Shaping a minibinder against an exposed strand of HslJ

An exposed stretch of protein backbone poses a particular chemical problem. Its amides and carbonyls already hydrogen-bond with water, so a binder must replace those bonds while accommodating the charged and greasy side chains around them. The target here, the heat shock protein HslJ from Paracoccus, presented such a site: a short strand, its flanking loops and part of a helix.

Target sequence: MRTILLALPLALAACVMEAETGAAIPGDYALVAVEGVAVSGVPTLRIAEDGAVSGQGPCNSFTGRNRATLPALDLGALATTRRACLQEGGEHAFFQALAAVREARRDGDALVMTGPDVTIRWKAVTP

Starting minibinder, 64 residues: GEEYDYTDELIEEMLRDGRISPASRRRLREMLRNPGEEFPTSEWSELFERETRAFLRRRRARRR

Predicted structure:
Amino acid sequence: MRTILLALPLALAACVMEAETGAAIPGDYALVAVEGVAVSGVPTLRIAEDGAVSGQGPCNSFTGRNRATLPALDLGALATTRRACLQEGGEHAFFQALAAVREARRDGDALVMTGPDVTIRWKAVTP
Amino acid sequence: GEEYDYTDELIEEMLRDGRISPASRRRLREMLRNPGEEFPTSEWSELFERETRAFLRRRRARRR
């Protein structure tokens, strides 16, 4: 009788405080749009669980790391290949948009990146 | 799309072109000093990309 009343688990409170069940952000994506910017082709993005970032821009590929912790973004230290393309494809604006985003949000197969005056929309690429 | 590497040869050809702006010349010289390295995204500029494309189009027209 008396022994059962002392079994109230305090662990449940800790689990509630630590619960993070949001959609997984690491993954592979294809560009849907940079709002207000014309971008040629279909740029790609990979976000690794360890914070590595890579992909294909309109002309150059890029690689680096997210310098923040998801869902926060800091993509201003990426590096690119050294190629020039004869077709104008919005590459400067694409990389500036990547450098300006501050937060990612996953909603179903959509990934939306936002920052001051910038929005980038991606779609998850499923196997 | 036609794509070109920023090789030392291409960079040196561009530096001999009198129509390349002082800002783009500084960029090209920096690239020569840092051979083979990936290019920081923060260093891309619309002017540099535009002048590179114009140079490549002029070079192509001369070879015909």
């Amino acid at each position: 009788m008396r022994t059962i009343l002392l079994a109230l688990p305090l662990a449940l409170a800790a689990c509630v405080m630590e619960a993070e069940t949001g959609a997984a952000i690491p993954g592979d994506y294809a560009l849907v749009a940079v709002e207000g910017v014309a971008v040629s082709g279909v740029p790609t993005l990979r976000i690794a669980e360890d914070g590595a970032v890579s992909g294909q821009g309109p002309c150059n590929s890029f690689t680096g790391r997210n310098r923040a912790t998801l869902p926060a973004l800091d993509l201003g230290a990426l590096a690119t290949t050294r190629r020039a393309c004869l077709q104008e494809g919005g590459e400067h604006a694409f990389f500036q948009a990547l450098a300006a985003v501050r937060e990612a949000r996953r909603d179903g197969d959509a990934l939306v990146m936002t920052g001051p005056d910038v929005t980038i929309r991606w779609k998850a690429v499923t196997p | 799309g036609e794509e070109y590497d920023y090789t030392d040869e291409l960079i040196e050809e561009m530096l001999r072109d009198g129509r390349i702006s002082p800002a783009s010349r500084r960029r090209l010289r920096e690239m020569l000093r840092n051979p083979g390295e990936e290019f920081p995204t923060s260093e891309w500029s619309e002017l540099f990309e535009r002048e590179t494309r114009a140079f490549l189009r002029r070079r192509r027209a001369r070879r015909r």

All structures and binding changes described here were predicted by computation, not observed in experiments.

In the starting model, binder residues E2, Y4 and Y6 paired their backbones with target L86, A84 and R82, and binder F39 and T41 continued the pattern along target T80 and L78. Binder W44 lay against target F95, while the binder's third helix reached target L86, E88 and H92. Each mutant was made from and compared with the template, meaning the best design up to that point.

The first mutant carried Y4E, in the binder's first strand. The tyrosine had rested against target L86 while its backbone paired with target A84. Following Y4E, the binder was predicted to bind far less tightly, and no reliable bound arrangement emerged. Glutamate probably made a poor cover for the leucine, and it also favors strands less than tyrosine does.

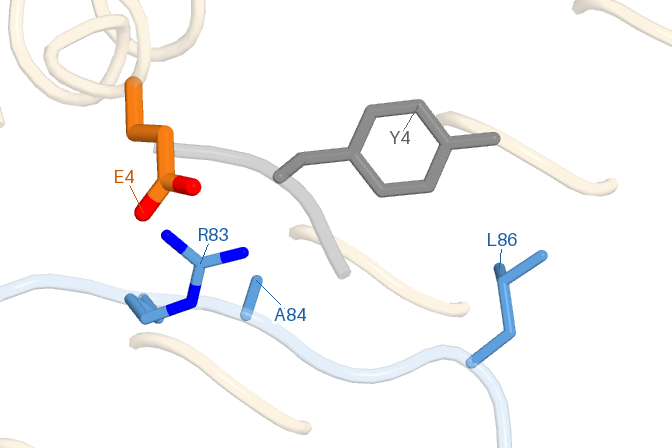
Y4E beside target R83, A84 and L86, with the old side chain in gray, the new one in orange and target residues in blue. Only one of the repeated predictions is pictured each time, with dashes for its possible hydrogen bonds; the discussion ignores those that don't recur across predictions.

Y6W enlarged the loop residue just after that strand, which had shared a backbone hydrogen bond with target R82 and lain across target R82, R83 and A84. The computed outcome for engagement of the target was essentially no change. Tryptophan covered the same residues but lost the backbone bond. Elsewhere, binder L56 met target C85 and binder R57 lost its bond to target L86. The larger ring apparently offered no net advantage, and the starting design remained the template.

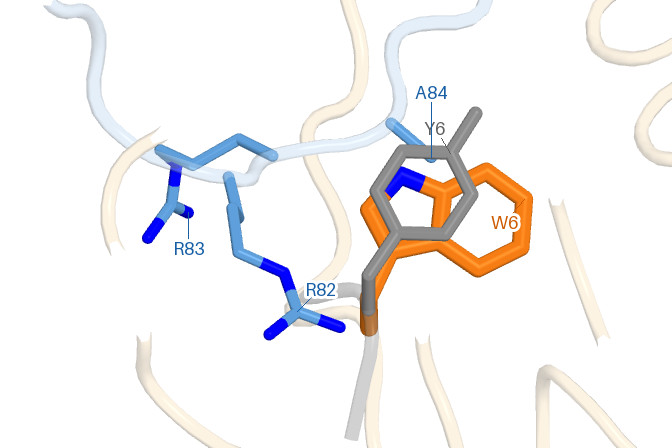
Y6W with target R82, R83 and A84.

E37D shortened a binder loop residue whose backbone had hydrogen-bonded to target R82. When it was tried, binding held about steady, per the model. D37 only grazed the target, but the backbone of binder G36 took up a bond to R82, which may have compensated. The substitution was not kept.

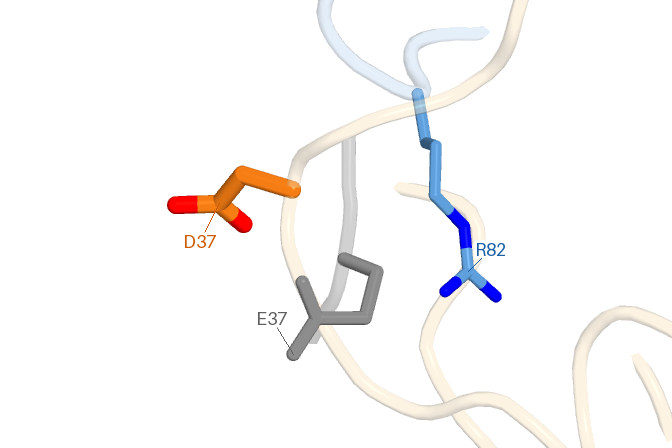
E37D near target R82.

E3R/E37D/E38L combined that substitution with two others. Binder E3 had formed a salt bridge with target R83 and touched target C85, while binder E38 had leaned on target A79 and T80. This mutant was expected to bind about as avidly as the template, which stayed in place. R3 retained the packing and bonded to the backbone of target C59, though it brought positive charge near R83. L38 touched only A79, and D37 again lost its bond. Either gains offset losses or the salt bridge contributed little.

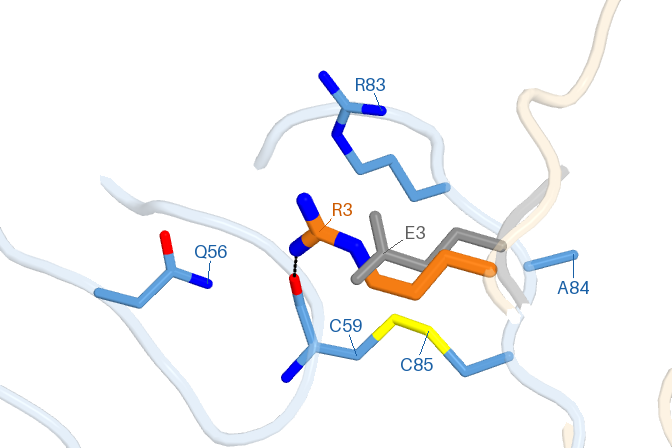
E3R among target Q56, C59, R83, A84 and C85.

Y6I/E38P replaced the tyrosine lying over target R82 to A84 and the glutamate beside target A79 and T80. The variant showed greatly improved predicted binding and became the template. I6 kept the backbone bond and the same packing partners, while P38 touched only A79, so the contacts alone did not explain the gain. Branched isoleucine favors an extended backbone and proline restricts a loop, so either might have held the binder closer to its bound shape. Their effects were not separated.

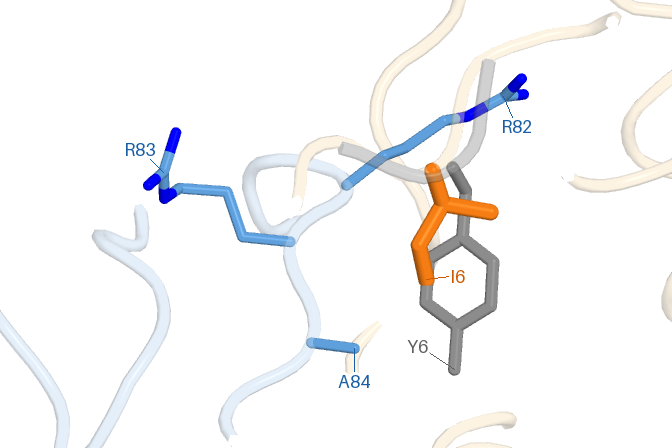
Y6I against target R82, R83 and A84.

I6D put a short acid in place of the isoleucine that paired with target R82 and contacted R83 and A84. Following this substitution, the binder was predicted to hold the target far less tightly, and the complex could not be modelled with confidence. An acid near two arginines might have looked attractive, but aspartate offers little nonpolar surface and suits extended backbones poorly, which probably outweighed any attraction.

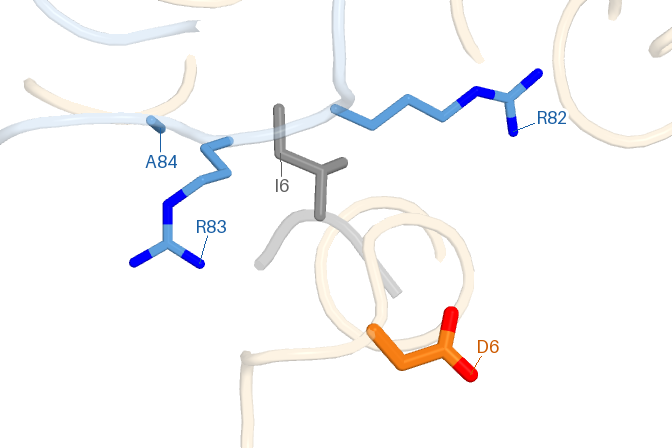
I6D with target R82, R83 and A84.

E2L/D5I exchanged two binder acids for hydrophobic residues. E2 had paired with and packed against target L86, and D5 had formed a salt bridge with target R83. The computed outcome was a large loss of engagement, with no dependable placement of the binder. Removal of the salt bridge was a plausible cause, although L2 could have contributed.

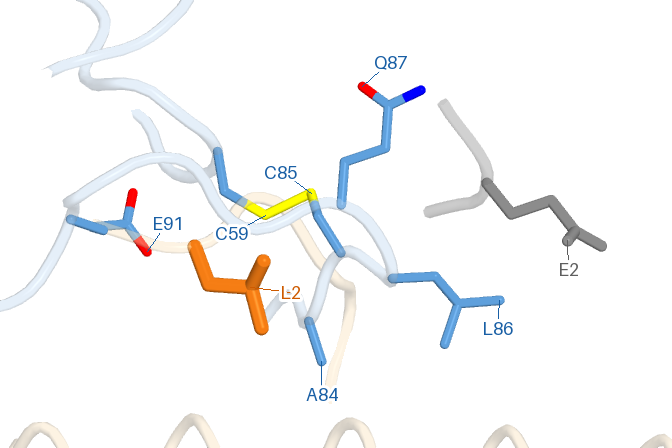
E2L near target C85, L86 and Q87.

E2Y changed only the first of those positions, the loop residue alongside target L86. With tyrosine there, modelled binding held roughly steady and the template was retained. Y2 preserved both the backbone bond and the packing, while binder P38 slipped away from target A79. Position 2 seemed to work mainly through its backbone.

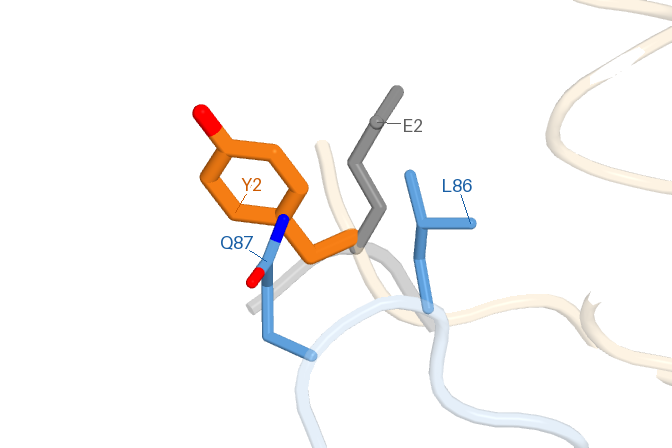
E2Y beside target L86 and Q87.

I6Y/R60A restored tyrosine over target R82 to A84 and trimmed a third-helix arginine that had touched target L86 in the template. This binder was expected to bind less avidly. Y6 made the same contacts as isoleucine, A60 made no lasting ones, binder P38 left target A79, and binder E49 met target H92. The result fitted a preference for isoleucine at position 6, but lost cover over L86 could also have explained it.

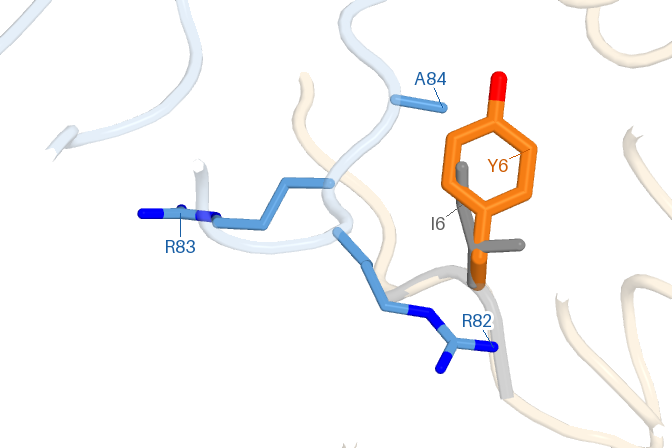
I6Y against target R82, R83 and A84.

M31Q/L56V/R57W altered two binder helices. M31 had packed against target R82 and bonded to it through its own backbone, L56 had touched target L86, and R57 had hydrogen-bonded to the backbone of L86. The variant showed sharply reduced predicted binding and gave no trustworthy complex. Disturbed packing around R82 or L86 was a reasonable guess, but no single substitution could be blamed.

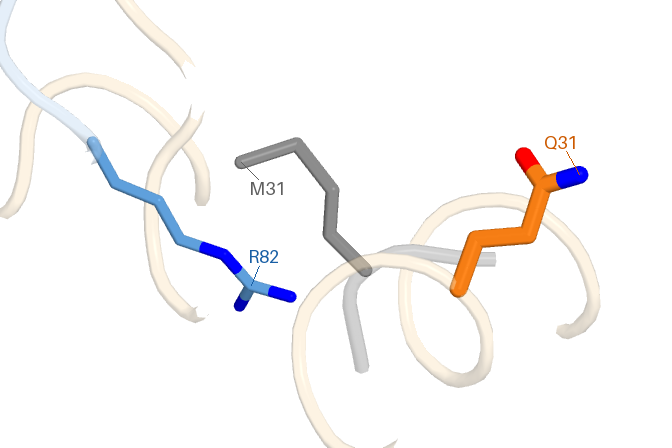
M31Q next to target R82.

D5E/M31Y lengthened the acid bridging to target R83 and replaced the methionine against target R82 with a ring. Following these substitutions, the binder was predicted to bind much less tightly, and its position on the target was uncertain. Conserving the charge was not enough in this pair. The reach of aspartate, the flexibility of methionine or both may have mattered.

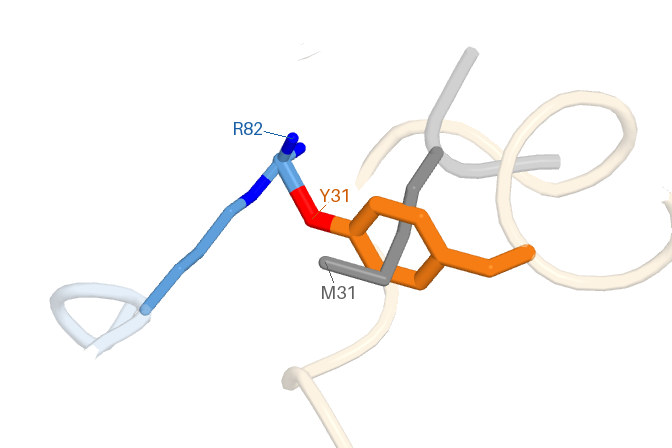
M31Y next to target R82.

I6R introduced a long basic side chain where isoleucine had lain across target R82, R83 and A84. The modelled outcome was a large loss, without a credible bound structure. Repulsion from the target arginines may have contributed. Because aspartate had also fared badly, however, the broader inference was that this position suited uncharged packing surface better than a charge of either sign.

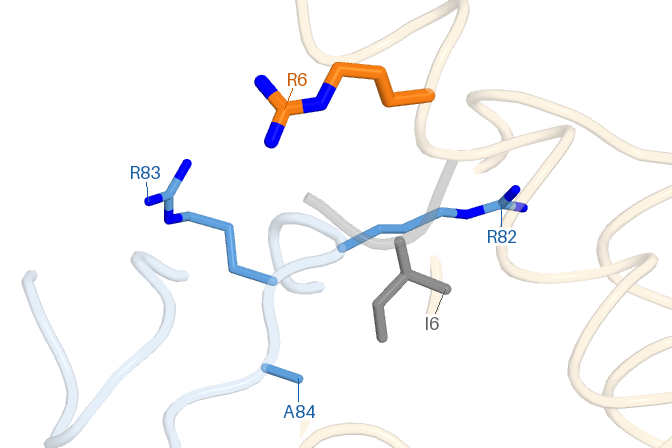
I6R with target R82, R83 and A84.

E3V/T41A/R53Q spanned the interface. Binder E3 and R53 had formed salt bridges with target R83 and E88, respectively, and binder T41 had bonded to target L78 while contacting L78, A79, T80 and F95. When this combination was tried, binding rose, per the model, and it became the template.

V3 still packed against target R83 and C85. A41 kept its backbone pairing with L78 and its contact with L78 and F95, and Q53 hydrogen-bonded to the backbone of target C85 and E88. A strand-favoring valine, a smaller residue at the hydrophobic patch or the new bonds could each have helped. Neither salt bridge appeared indispensable.

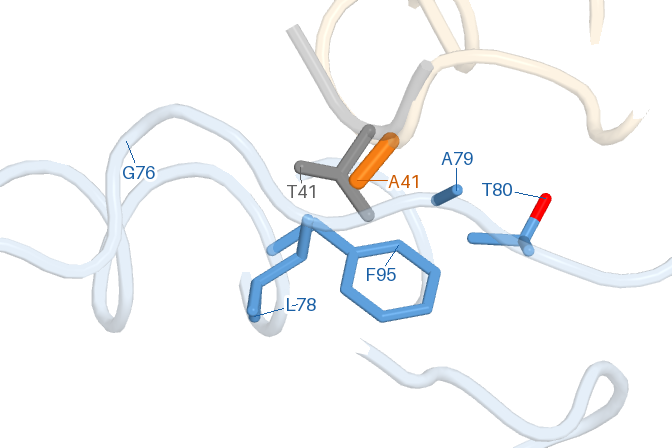
T41A among target L78, A79, T80 and F95.

Y4W/D5Q/F39K changed the binder tyrosine against target L86, the aspartate bridging to target R83 and the phenylalanine whose backbone paired with target T80. The mutant was expected to bind far less avidly than the template, and no convincing complex was obtained. Extra bulk or the missing charge might have been responsible. F39 might also have supported its own loop, since a side chain can position a backbone without packing against the target.

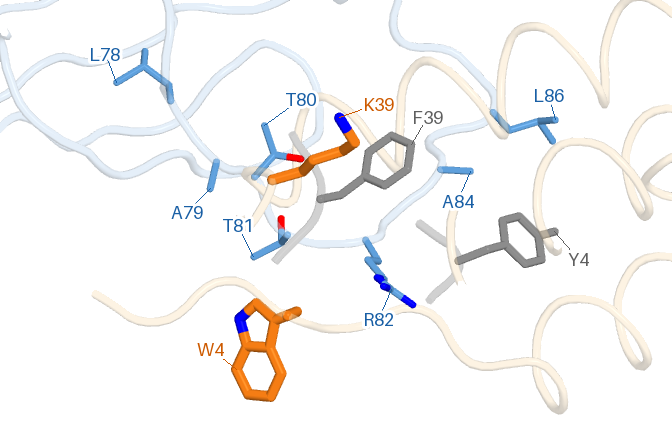
Y4W and F39K along target T80, R82, A84 and L86.

M31A/N34R/E49K replaced two binder residues whose backbones had bonded to target R82, along with a helix glutamate that had bonded to the backbone of target H92. The variant showed greatly reduced computed binding and could not be placed reliably. Lysine cannot accept a hydrogen bond as glutamate does, alanine offers less packing, and arginine added positive charge near R82. Any of these could have contributed.

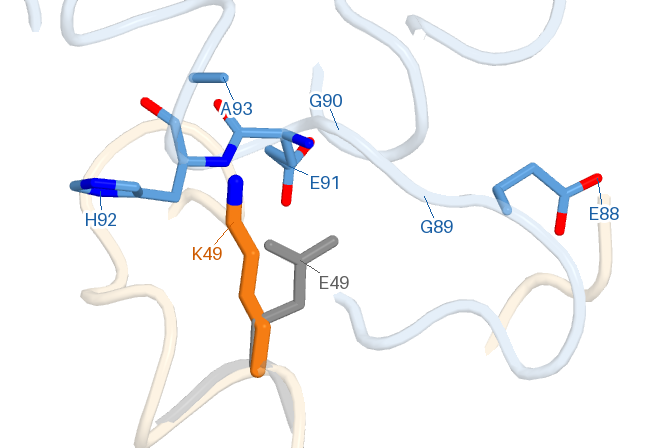
E49K near target E88, E91 and H92.

G1Y/I6W/P38H installed three aromatic side chains. Binder G1 had only brushed target Q87 and E88, I6 had covered target R82 to A84, and P38 had scarcely reached target A79 and T80. Following these substitutions, the binder was predicted to bind far less tightly. Yet Y1 packed against Q87, W6 kept the contacts of isoleucine, and H38 lay on A79 and T80. Binder E37 and R57, meanwhile, lost their bonds to target R82 and L86. Added contact apparently did not make up for those bonds or for the removal of I6 and P38.

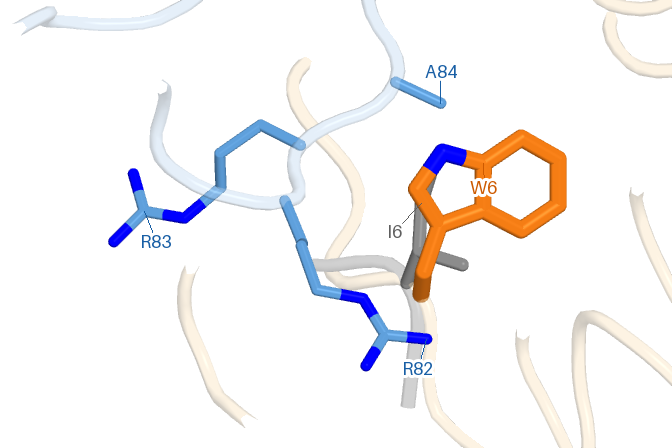
I6W against target R82, R83 and A84.

S45T added a methyl group to a loop serine just before the binder's third helix, where it had made only glancing contact with target H92. The predicted outcome for engagement was an improvement, and the substitution was kept. T45 touched H92 just as lightly, so the contacts offered no explanation. Threonine may have steadied the loop beside binder W44.

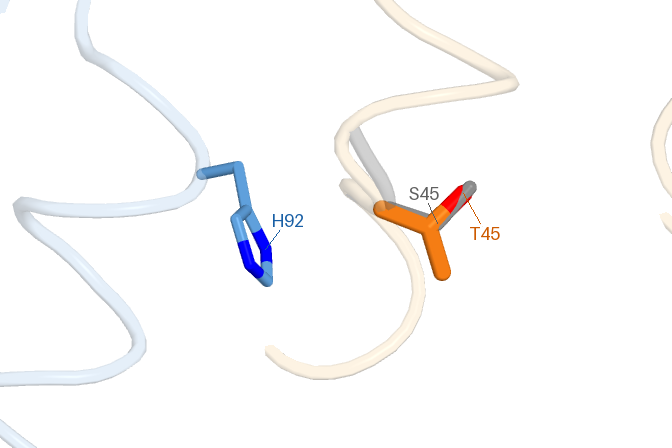
S45T near target H92.

This mutant was the best design overall. It carried E3V/Y6I/E38P/T41A/S45T/R53Q, had a confidently modelled interface and was predicted to bind far better than the starting design.

Final sequence: GEVYDITDELIEEMLRDGRISPASRRRLREMLRNPGEPFPASEWTELFERETQAFLRRRRARRR

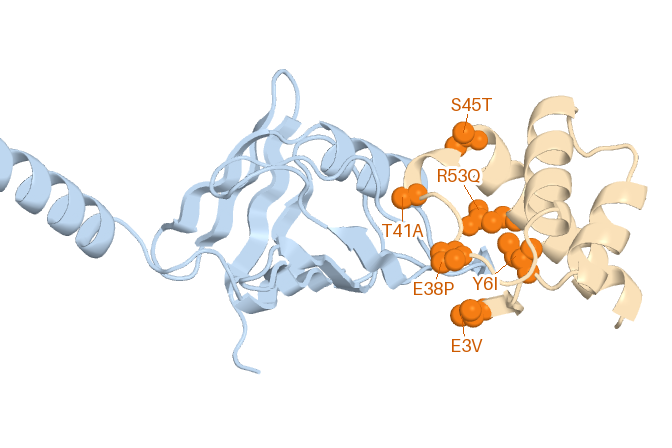
The whole final complex, with the target in pale blue, the binder in pale orange and side chains that differ from the start as orange spheres.

Taken together, the predictions favored a binder that paired its backbone with target L86, A84, R82, T80 and L78 through positions 2, 4, 6, 39 and 41. Position 2 accepted glutamate or tyrosine, position 4 did best with its original tyrosine, and the strongest predicted binders had isoleucine at 6 together with proline at 38. Valine at 3, alanine at 41 and glutamine at 53 were favored as a group, and threonine at 45 on its own. Around this core, the best model retained binder M31 against target R82, binder W44 against target F95, binder E49 at the backbone of target E91 and H92, and binder L56 and R57 over target L86.

The predictions disfavored an acid at binder position 4 and either charge at position 6. Every mutant that altered binder D5 or M31 also fared badly, although neither was changed alone and the D5 salt bridge was absent from the final model. Larger rings brought no predicted gain. What the models favored was intact backbone pairing, supported by compact, uncharged substitutions.